# Editing a minibinder against a bacterial DUF5777 protein

The target, a bacterial DUF5777 domain-containing protein or possibly one domain of it: MRENNNLKYISFILFIFLSNLIISQNDLLDEIDYVNEDYKFGLSAFKAHKIINGQSTKQSSKKELFLYVAHRFGSINGGIKTLFGLDIANTKIEMFYGISDNFQLGFSRESLKKTYSISFKNKITSQESNFPLNISIYNSFNYNSSDFLAPGVDLSFSDRSIFLSQLLISNRISEKLSLQLTPSFIKRNYNEERILFENGEVVFENGVPVFTTFDREYNYALGLGASYKINKRTALNLEYFANLNRVENSPNSDPISVGIDIETGGHVFQLIFSNTQSIDDVSVILDAEGDWTKRHIFFGFNILRIF

The starting minibinder, 65 residues long: MEIIQLNDRYKIVVADYGEYKLVRLKYGNKVVDDVPRETDAEVDEAIADYRAIFEEFEARYNAAQ

In silico complex, binder last:
């Protein structure tokens, strides 16, 4: 079973590579078009719909369809036994379609948590409109279908549902530097109840242990993103989300990610190091599994292609 | 996933995440305790520990009736 999964990923990567060989024959014409689009700085603060894991203010124009493939390996601290995380993988396939120049529809499926998402990105204003900022609203509905979300619990449709709302505020400060601030709100309908301790002792009522929740139904986070364009095809990216109301003793860290964008023709290729392996819209903010201080880091990539 | 029903209120759940298994003692849908374990011997030890906790909690429940 595991060897068959590796063959599927190898075949997929070879398919992407072969498709790029066919398209590369038009690189000169695509290069000219790309340079012209870059010269219109202030129209796009970012090269892709995502800075690294989170949404950017870039979106599909009317009738444009983009395919986004994100892949994260397992933790690299497993060493040779796990081939530095290659034995465990997470993949998210995502589509972004422009209903209009100001309204984008998205759909995705993430494999690790078996999460399906429907999303909406609405452009409010941009630097093209003589406004100093790009501002968009991003909303997603996320459905976690995993059997492992709450082992031993029969979860309803509502329990498996998670809502995300974000305000995407960016500024292309110069030809090379863009920054983004991303206030985020998440409603997570399922919050697991765990046993209550007081003074180091389990609390009982009528011989039954008392339970409470250590998770939040309502979560607030602030995203920070930066992109520095080294040249017309290459950018360095940094992304951070601060959880503003994290429960004390949460097992999760705030996500920190670094990445490199490489743009060729109708593709953007991103190489990524991050402390999150889960890459659905919610987990990339709230549920970072790793910790940079413990070298619990995941390597991965994103591939974005226009159709 | 393995479920060991202890009585009408308590169960032990063992969920396999590949690199580790999560052993949970549950009261209905609520979590008493859980622990990640990597080997089958460690999982069996955690199950035995949770059976002992279950017996202690049931003794307290029975005494309160």
């Amino acid at each position: 079973m595991r060897e068959n999964n590796n063959l599927k990923y190898i075949s997929f990567i070879l398919f992407i590579f072969l498709s790029n060989l066919i398209i590369s024959q038009n690189d000169l014409l695509d290069e000219i078009d790309y340079v012209n689009e870059d010269y219109k700085f202030g129209l796009s603060a970012f090269k892709a719909h995502k800075i690294i894991n989170g949404q950017s203010t870039k979106q599909s124009s009317k009738k444009e369809l983009f395919l986004y493939v994100a892949h994260r390996f397992g933790s690299i601290n497993g060493g040779i036994k796990t081939l530095f995380g290659l034995d465990i993988a997470n993949t998210k396939i995502e589509m972004f379609y422009g209903i209009s120049d100001n309204f984008q529809l998205g759909f995705s499926r993430e494999s690790l948590k078996k999460t399906y998402s429907i999303s909406f990105k609405n452009k409010i204003t941009s630097q093209e409109s003589n406004f100093p900022l790009n501002i968009s609203i991003y909303n997603s509905f996320n459905y976690n279908s995993s059997d492992f979300l709450a082992p031993g619990v029969d979860l309803s449709f509502s329990d498996r549902s998670i809502f995300l709302s974000q305000l995407l505020i960016s500024n292309r400060i110069s030809e090379k530097l863009s920054l983004q601030l991303t206030p985020s709100f998440i409603k997570r309908n399922y919050n697991e109840e765990r046993i209550l301790f007081e003074n180091g002792e389990v609390v009982f009522e009528n011989g039954v242990p008392v339970f409470t929740t250590f998770d939040r139904e309502y979560n607030y986070a602030l995203g920070l993103g930066a992109s520095y364009k080294i040249n017309k095809r290459t950018a360095l990216n940094l992304e951070y989300f601060a959880n503003l109301n994290r429960v004390e003793n949460s097992p999760n860290s705030d996500p920190i990610s670094v990445g490199i964008d490489i743009e060729t023709g109708g593709h953007v290729f991103q190489l990524i190091f991050s402390n999150t392996q889960s890459i659905d819209d919610v987990s990339v903010i709230l549920d970072a599994e790793g910790d940079w201080t413990k070298r619990h880091i995941f390597f991965g990539f994103n591939i974005l292609r226009i159709f | 996933m393995e479920i060991i029903q202890l009585n009408d209120r308590y169960k032990i759940v063992v969920a396999d995440y590949g690199e580790y298994k999560l052993v949970r003692l549950k009261y209905g849908n609520k979590v008493v305790d859980d622990v990640p374990r990597e080997t089958d011997a460690e999982v069996d030890e955690a199950i035995a520990d949770y059976r002992a906790i279950f017996e202690e909690f049931e003794a307290r429940y029975n005494a309160a009736q």

The target site is mostly loop. One stretch runs from D147 to V153 and includes F148 and P151. Another combines the charged E192, E193 and R194 with the nonpolar I195, V202, F204, V208, P209 and F211. Every residue numbered above 65 belongs to the target, and every edit is to the binder.

All structures and binding effects here are computed, not measured. Each trial is compared with the reference, the best design so far.

## Y27F/Y50F

Q: The binder's Y27 rests against target V208 and F211, while Y50 makes no lasting target contact. Would Y27F/Y50F outcompete the starting design?

A: Plausibly not; they are predicted to be evenly matched. F27 keeps both contacts and F50 gains none, so neither hydroxyl seems necessary. The start remains the reference.

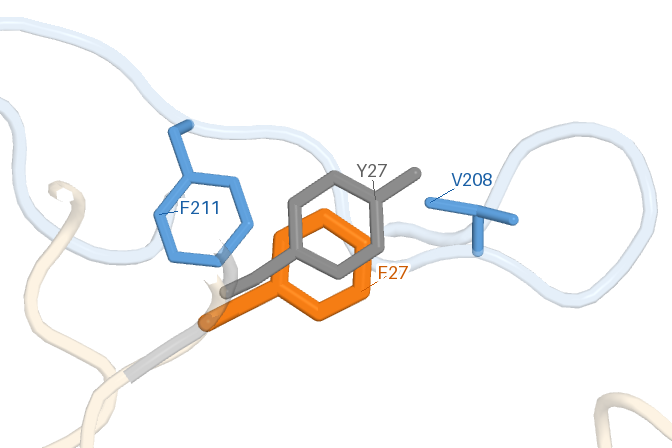
Y27F beside V208 and F211, with the old side chain gray, the new one orange and target residues blue. Throughout, dashed lines are the polar contacts of just the one model drawn; the discussion ignores those that don't recur across predictions.

## F57Y

Q: F57, on the binder's helix, lies against target I195, V202, F204 and P209. Is F57Y a favourable change?

A: It is predicted to be neutral. Tyrosine loses V202 but keeps the others, so this nonpolar patch apparently tolerates a hydroxyl. The reference stands.

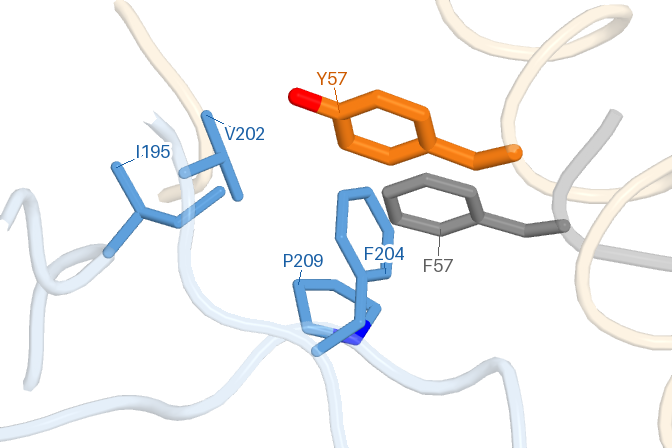
F57Y with target I195, V202, F204 and P209.

## Y17N

Q: Y17, in a binder loop, leans on target F148 and hydrogen-bonds to its backbone. Is Y17N worth synthesizing for tighter binding?

A: Likely yes: it is predicted to bind better and becomes the reference. N17 still touches F148 but gives up the hydrogen bond, so the contacts do not explain the gain.

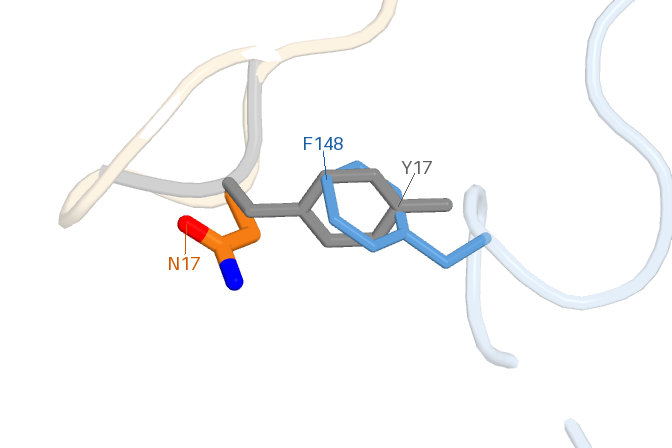
Y17N near target F148, with the old binder laid onto the new pose.

## V31D/D34Y

Q: In the binder's fourth strand, V31 touches target E192 and R194 and forms backbone hydrogen bonds with E193 and I195. D34 makes a salt bridge with R194. Would V31D/D34Y beat the reference?

A: No, it is predicted to lose, and we drop it. D31 brings negative charge near E192, and Y34 only grazes T82. The strand pairing and salt bridge vanish, and the binder shifts, gaining contacts at K114 and F148 while losing others at P151 and G152. Repulsion and the missing bridge could both contribute, but this trial cannot separate them.

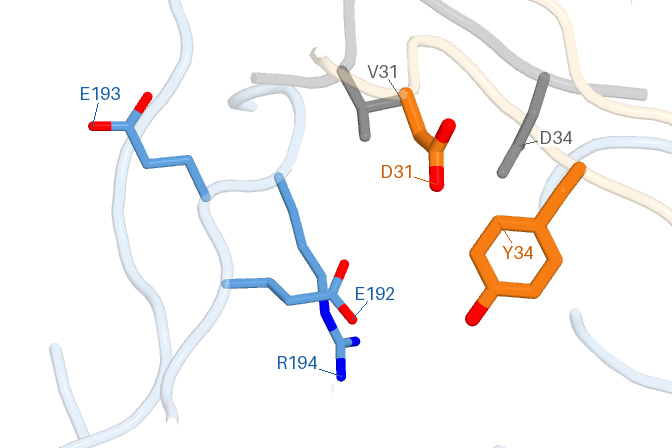
V31D/D34Y with target E192, E193 and R194.

## D16E

Q: D16, in the binder's second strand, just brushes target F148. Does D16E favour binding?

A: The prediction is neutral, so the reference holds. Glutamate keeps the charge and adds length, but finds no consistent partner. This position seems peripheral.

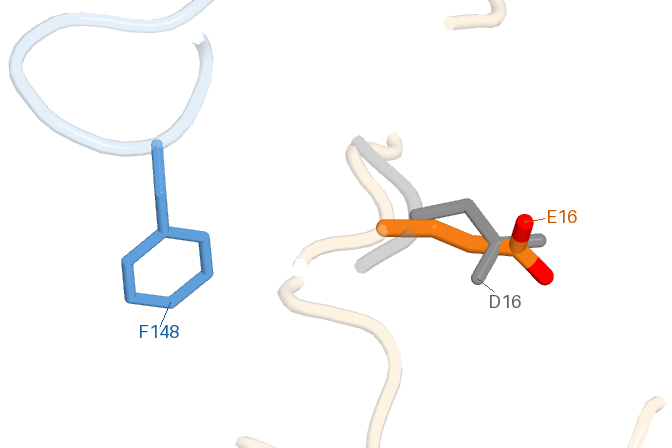
D16E near target F148.

## V31I

Q: The binder's V31 sits against target E192 and R194, its backbone paired with E193 and I195. Is V31I worth making?

A: No, it is predicted to bind worse and is discarded. Isoleucine keeps all those contacts, so they offer no explanation. Perhaps the paired strands leave little room for an extra carbon.

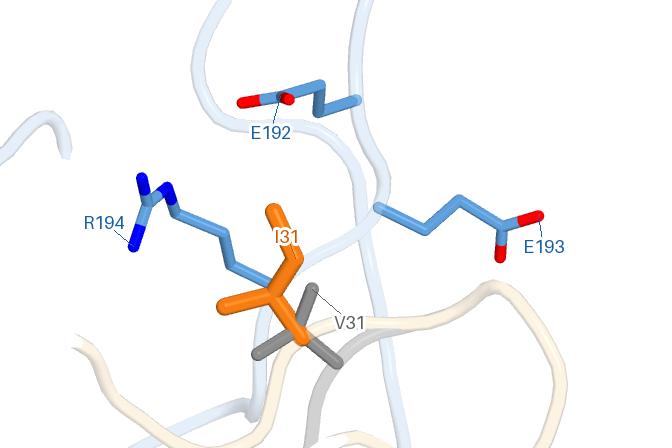
V31I with target E192, E193 and R194.

## F57E

Q: The ring of binder F57 covers target I195, V202, F204 and P209. Would F57E outcompete the reference?

A: Plausibly not; the two are computed to be level, and F57 stays. Glutamate retains only F204. Putting a charge beside nonpolar residues usually costs something, so this patch probably contributes less than its contacts suggest.

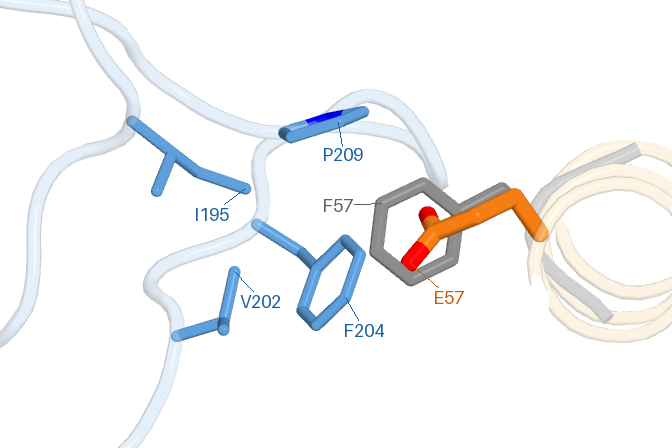
F57E with target I195, V202, F204 and P209.

## K26Y/F57Y

Q: K26, in the binder's third strand, hydrogen-bonds to the backbone of target P151, and F57 meets I195, V202, F204 and P209. Is K26Y/F57Y favourable?

A: Yes, it is predicted to be favourable, and both edits enter the reference. Y26 keeps the hydrogen bond and also settles against P151 and V153. Y57 loses V202, while binder Y61 gains a backbone hydrogen bond with G207.

Aromatic rings pack well against proline, and F57Y alone was neutral earlier, which points toward Y26. That is an inference, since K26Y is not tested alone.

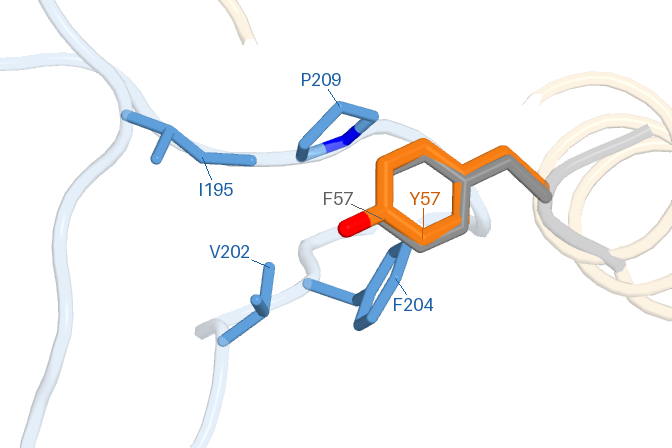
F57Y with target I195, V202, F204 and P209.

## N17M/Y57F

Q: The binder's N17 touches target F148, and Y57 touches I195, F204 and P209. Does N17M/Y57F merit synthesis?

A: Probably not; predicted binding looks unchanged, so we keep the reference. M17 stays on F148 and F57 recovers V202, but the A15 contact with F148 and the Y61 bond to G207 disappear. Barring effects that cancel, position 17 accepts either a polar or a nonpolar side chain.

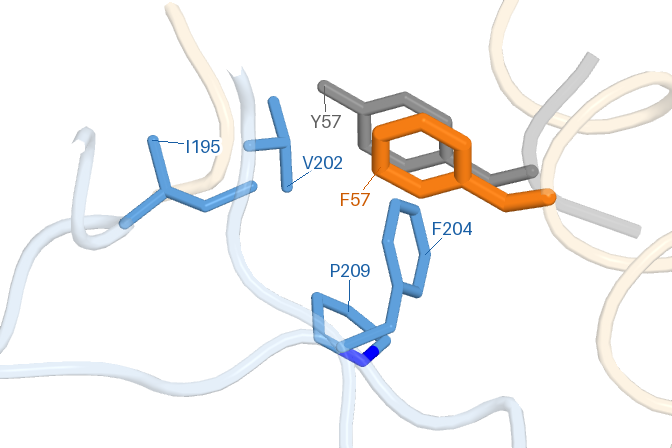
Y57F with target I195, V202, F204 and P209.

## L22R/Y61F

Q: L22, in the binder's third strand, touches target F148. Helix residue Y61 lies along G207 and V208, bonding to G207 backbone to backbone. Would L22R/Y61F win against the reference?

A: Plausibly not; the prediction is a tie, and neither edit is kept. R22 stays against F148 and adds a hydrogen bond to its backbone, which may do little more than replace a bond to water. F61 preserves the tyrosine's contacts.

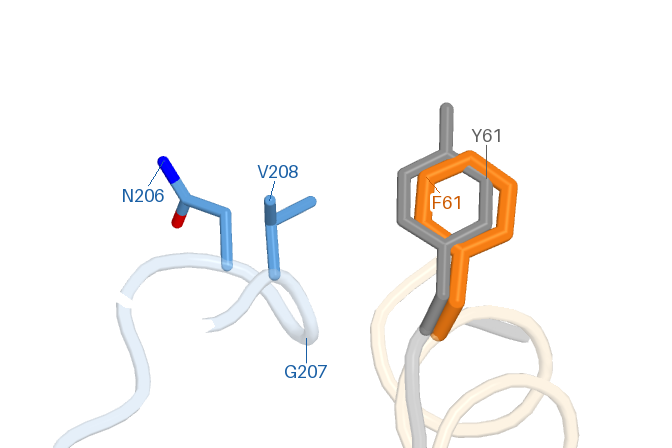
Y61F with target N206, G207 and V208.

## V13I/D16Q

Q: In the binder's second strand, V13 nestles against target P151 and G152, while D16 skims D147 and F148. Is V13I/D16Q a helpful change?

A: It is predicted to neither help nor harm, leaving the reference in place. I13 holds P151 but not G152, Q16 only brushes F148, and binder A15 loses P151. A slightly larger nonpolar residue seems acceptable at 13.

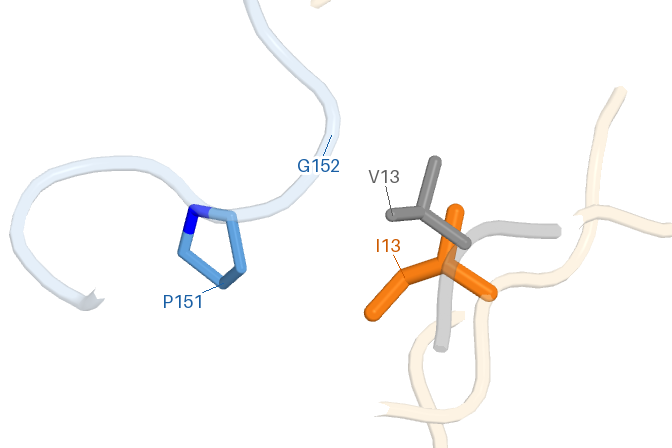
V13I with target P151 and G152.

## V32E

Q: V32, in the binder's fourth strand, rests on target F211. Is V32E worth synthesizing?

A: No, it is predicted to bind far worse and is dropped. The binder shifts, leaving E32 with only a glancing contact at F148. Y26 no longer lies against P151, and Y61 loses its bond to G207. The likely cause is the cost of burying a carboxylate against the F211 ring.

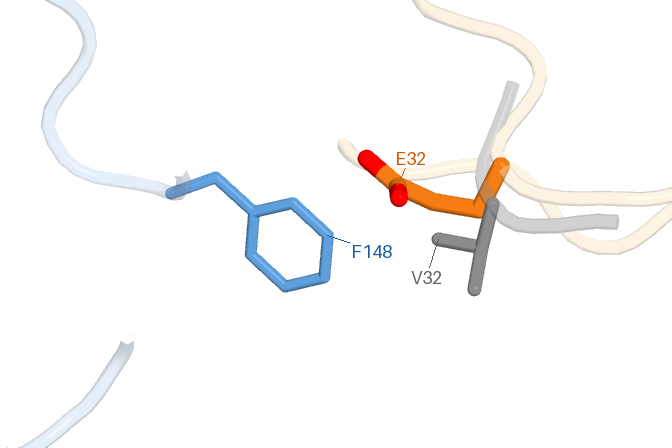
V32E and target F148, with the old binder laid onto the new pose.

## M1L/Y61K

Q: The binder's terminal M1 touches target P151 and G152, and Y61 contacts G207 and V208. Would M1L/Y61K outcompete the reference?

A: Plausibly not; they look evenly matched in the prediction, so nothing is carried forward. L1 only skims its two partners. K61 still touches V208 and keeps the backbone bond to G207, which requires no particular side chain. The ring at 61 appears dispensable.

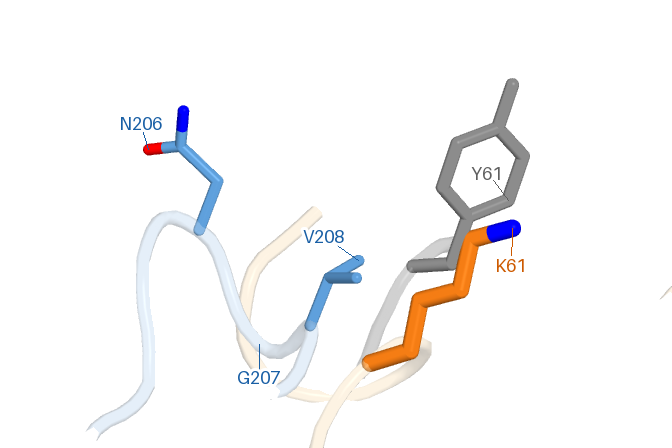
Y61K with target N206, G207 and V208.

## V13E

Q: The binder's V13 offers a small nonpolar surface to target P151 and G152. Is V13E favourable?

A: No, it is predicted to be strongly unfavourable, and V13 stays. E13 hardly reaches P151, K11 loses its hydrogen bond to G152, and both Y26 and N29 lose V153. With isoleucine tolerated here, the likely problem is charge: this part of the loop offers no positive partner.

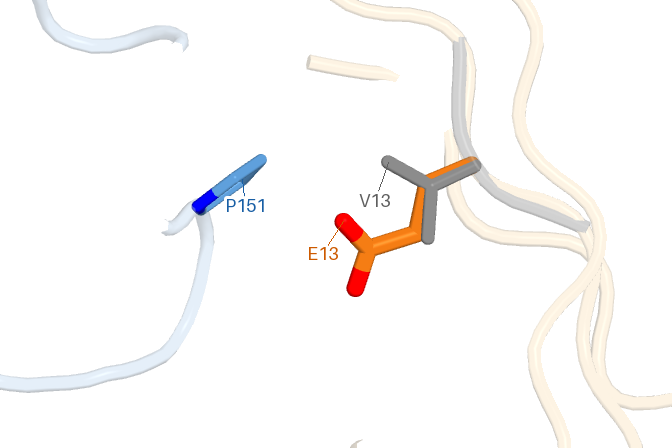
V13E near target P151, with the old binder laid onto the new pose.

## K11H

Q: K11, in the binder's second strand, hydrogen-bonds to the backbone of target G152. Is K11H worth making?

A: Probably not; computed binding is about the same, and the reference stands. The shorter histidine has no persistent target contact, while V13 loses G152 and Y26 loses its packing against P151. The lysine's hydrogen bond seems to add little by itself.

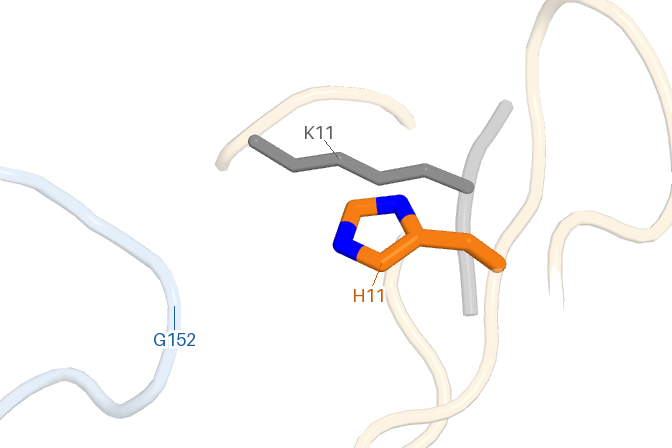
K11H near target G152.

## The final design

The best design carries Y17N/K26Y/F57Y. It has a confidently modelled interface and is predicted to bind far better than the start.

Its sequence: MEIIQLNDRYKIVVADNGEYKLVRLYYGNKVVDDVPRETDAEVDEAIADYRAIFEEYEARYNAAQ

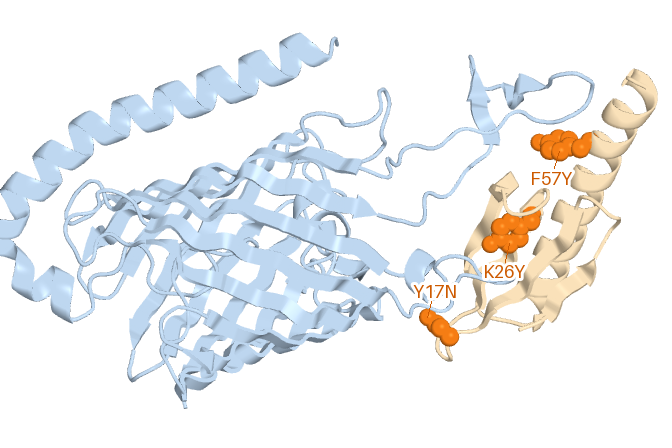
The final complex, with the target pale blue, the binder pale orange and side chains that differ from the start as orange spheres.

## What this target wants

The predictions favour a binder that holds two regions together. At the target's P151 to V153 loop, they favour a compact nonpolar residue at binder position 13, valine or isoleucine. Tyrosine at 26 probably helps by combining a hydrogen bond with ring packing. Beside target F148, asparagine at 17 is preferred to tyrosine, and methionine appears acceptable.

In the second region, they favour keeping the binder's fourth strand intact: valine at 31, paired with target E193 and I195, and valine at 32 against F211. Keeping the salt bridge from D34 to R194 is prudent, though its own contribution is not isolated.

Binder positions 1, 11, 16, 22, 27, 57 and 61 tolerate the substitutions tried, so contact alone does not make a position critical. The edits to avoid, by these predictions, are isoleucine at 31, the V31D/D34Y pair and, above all, glutamate at 13 or 32.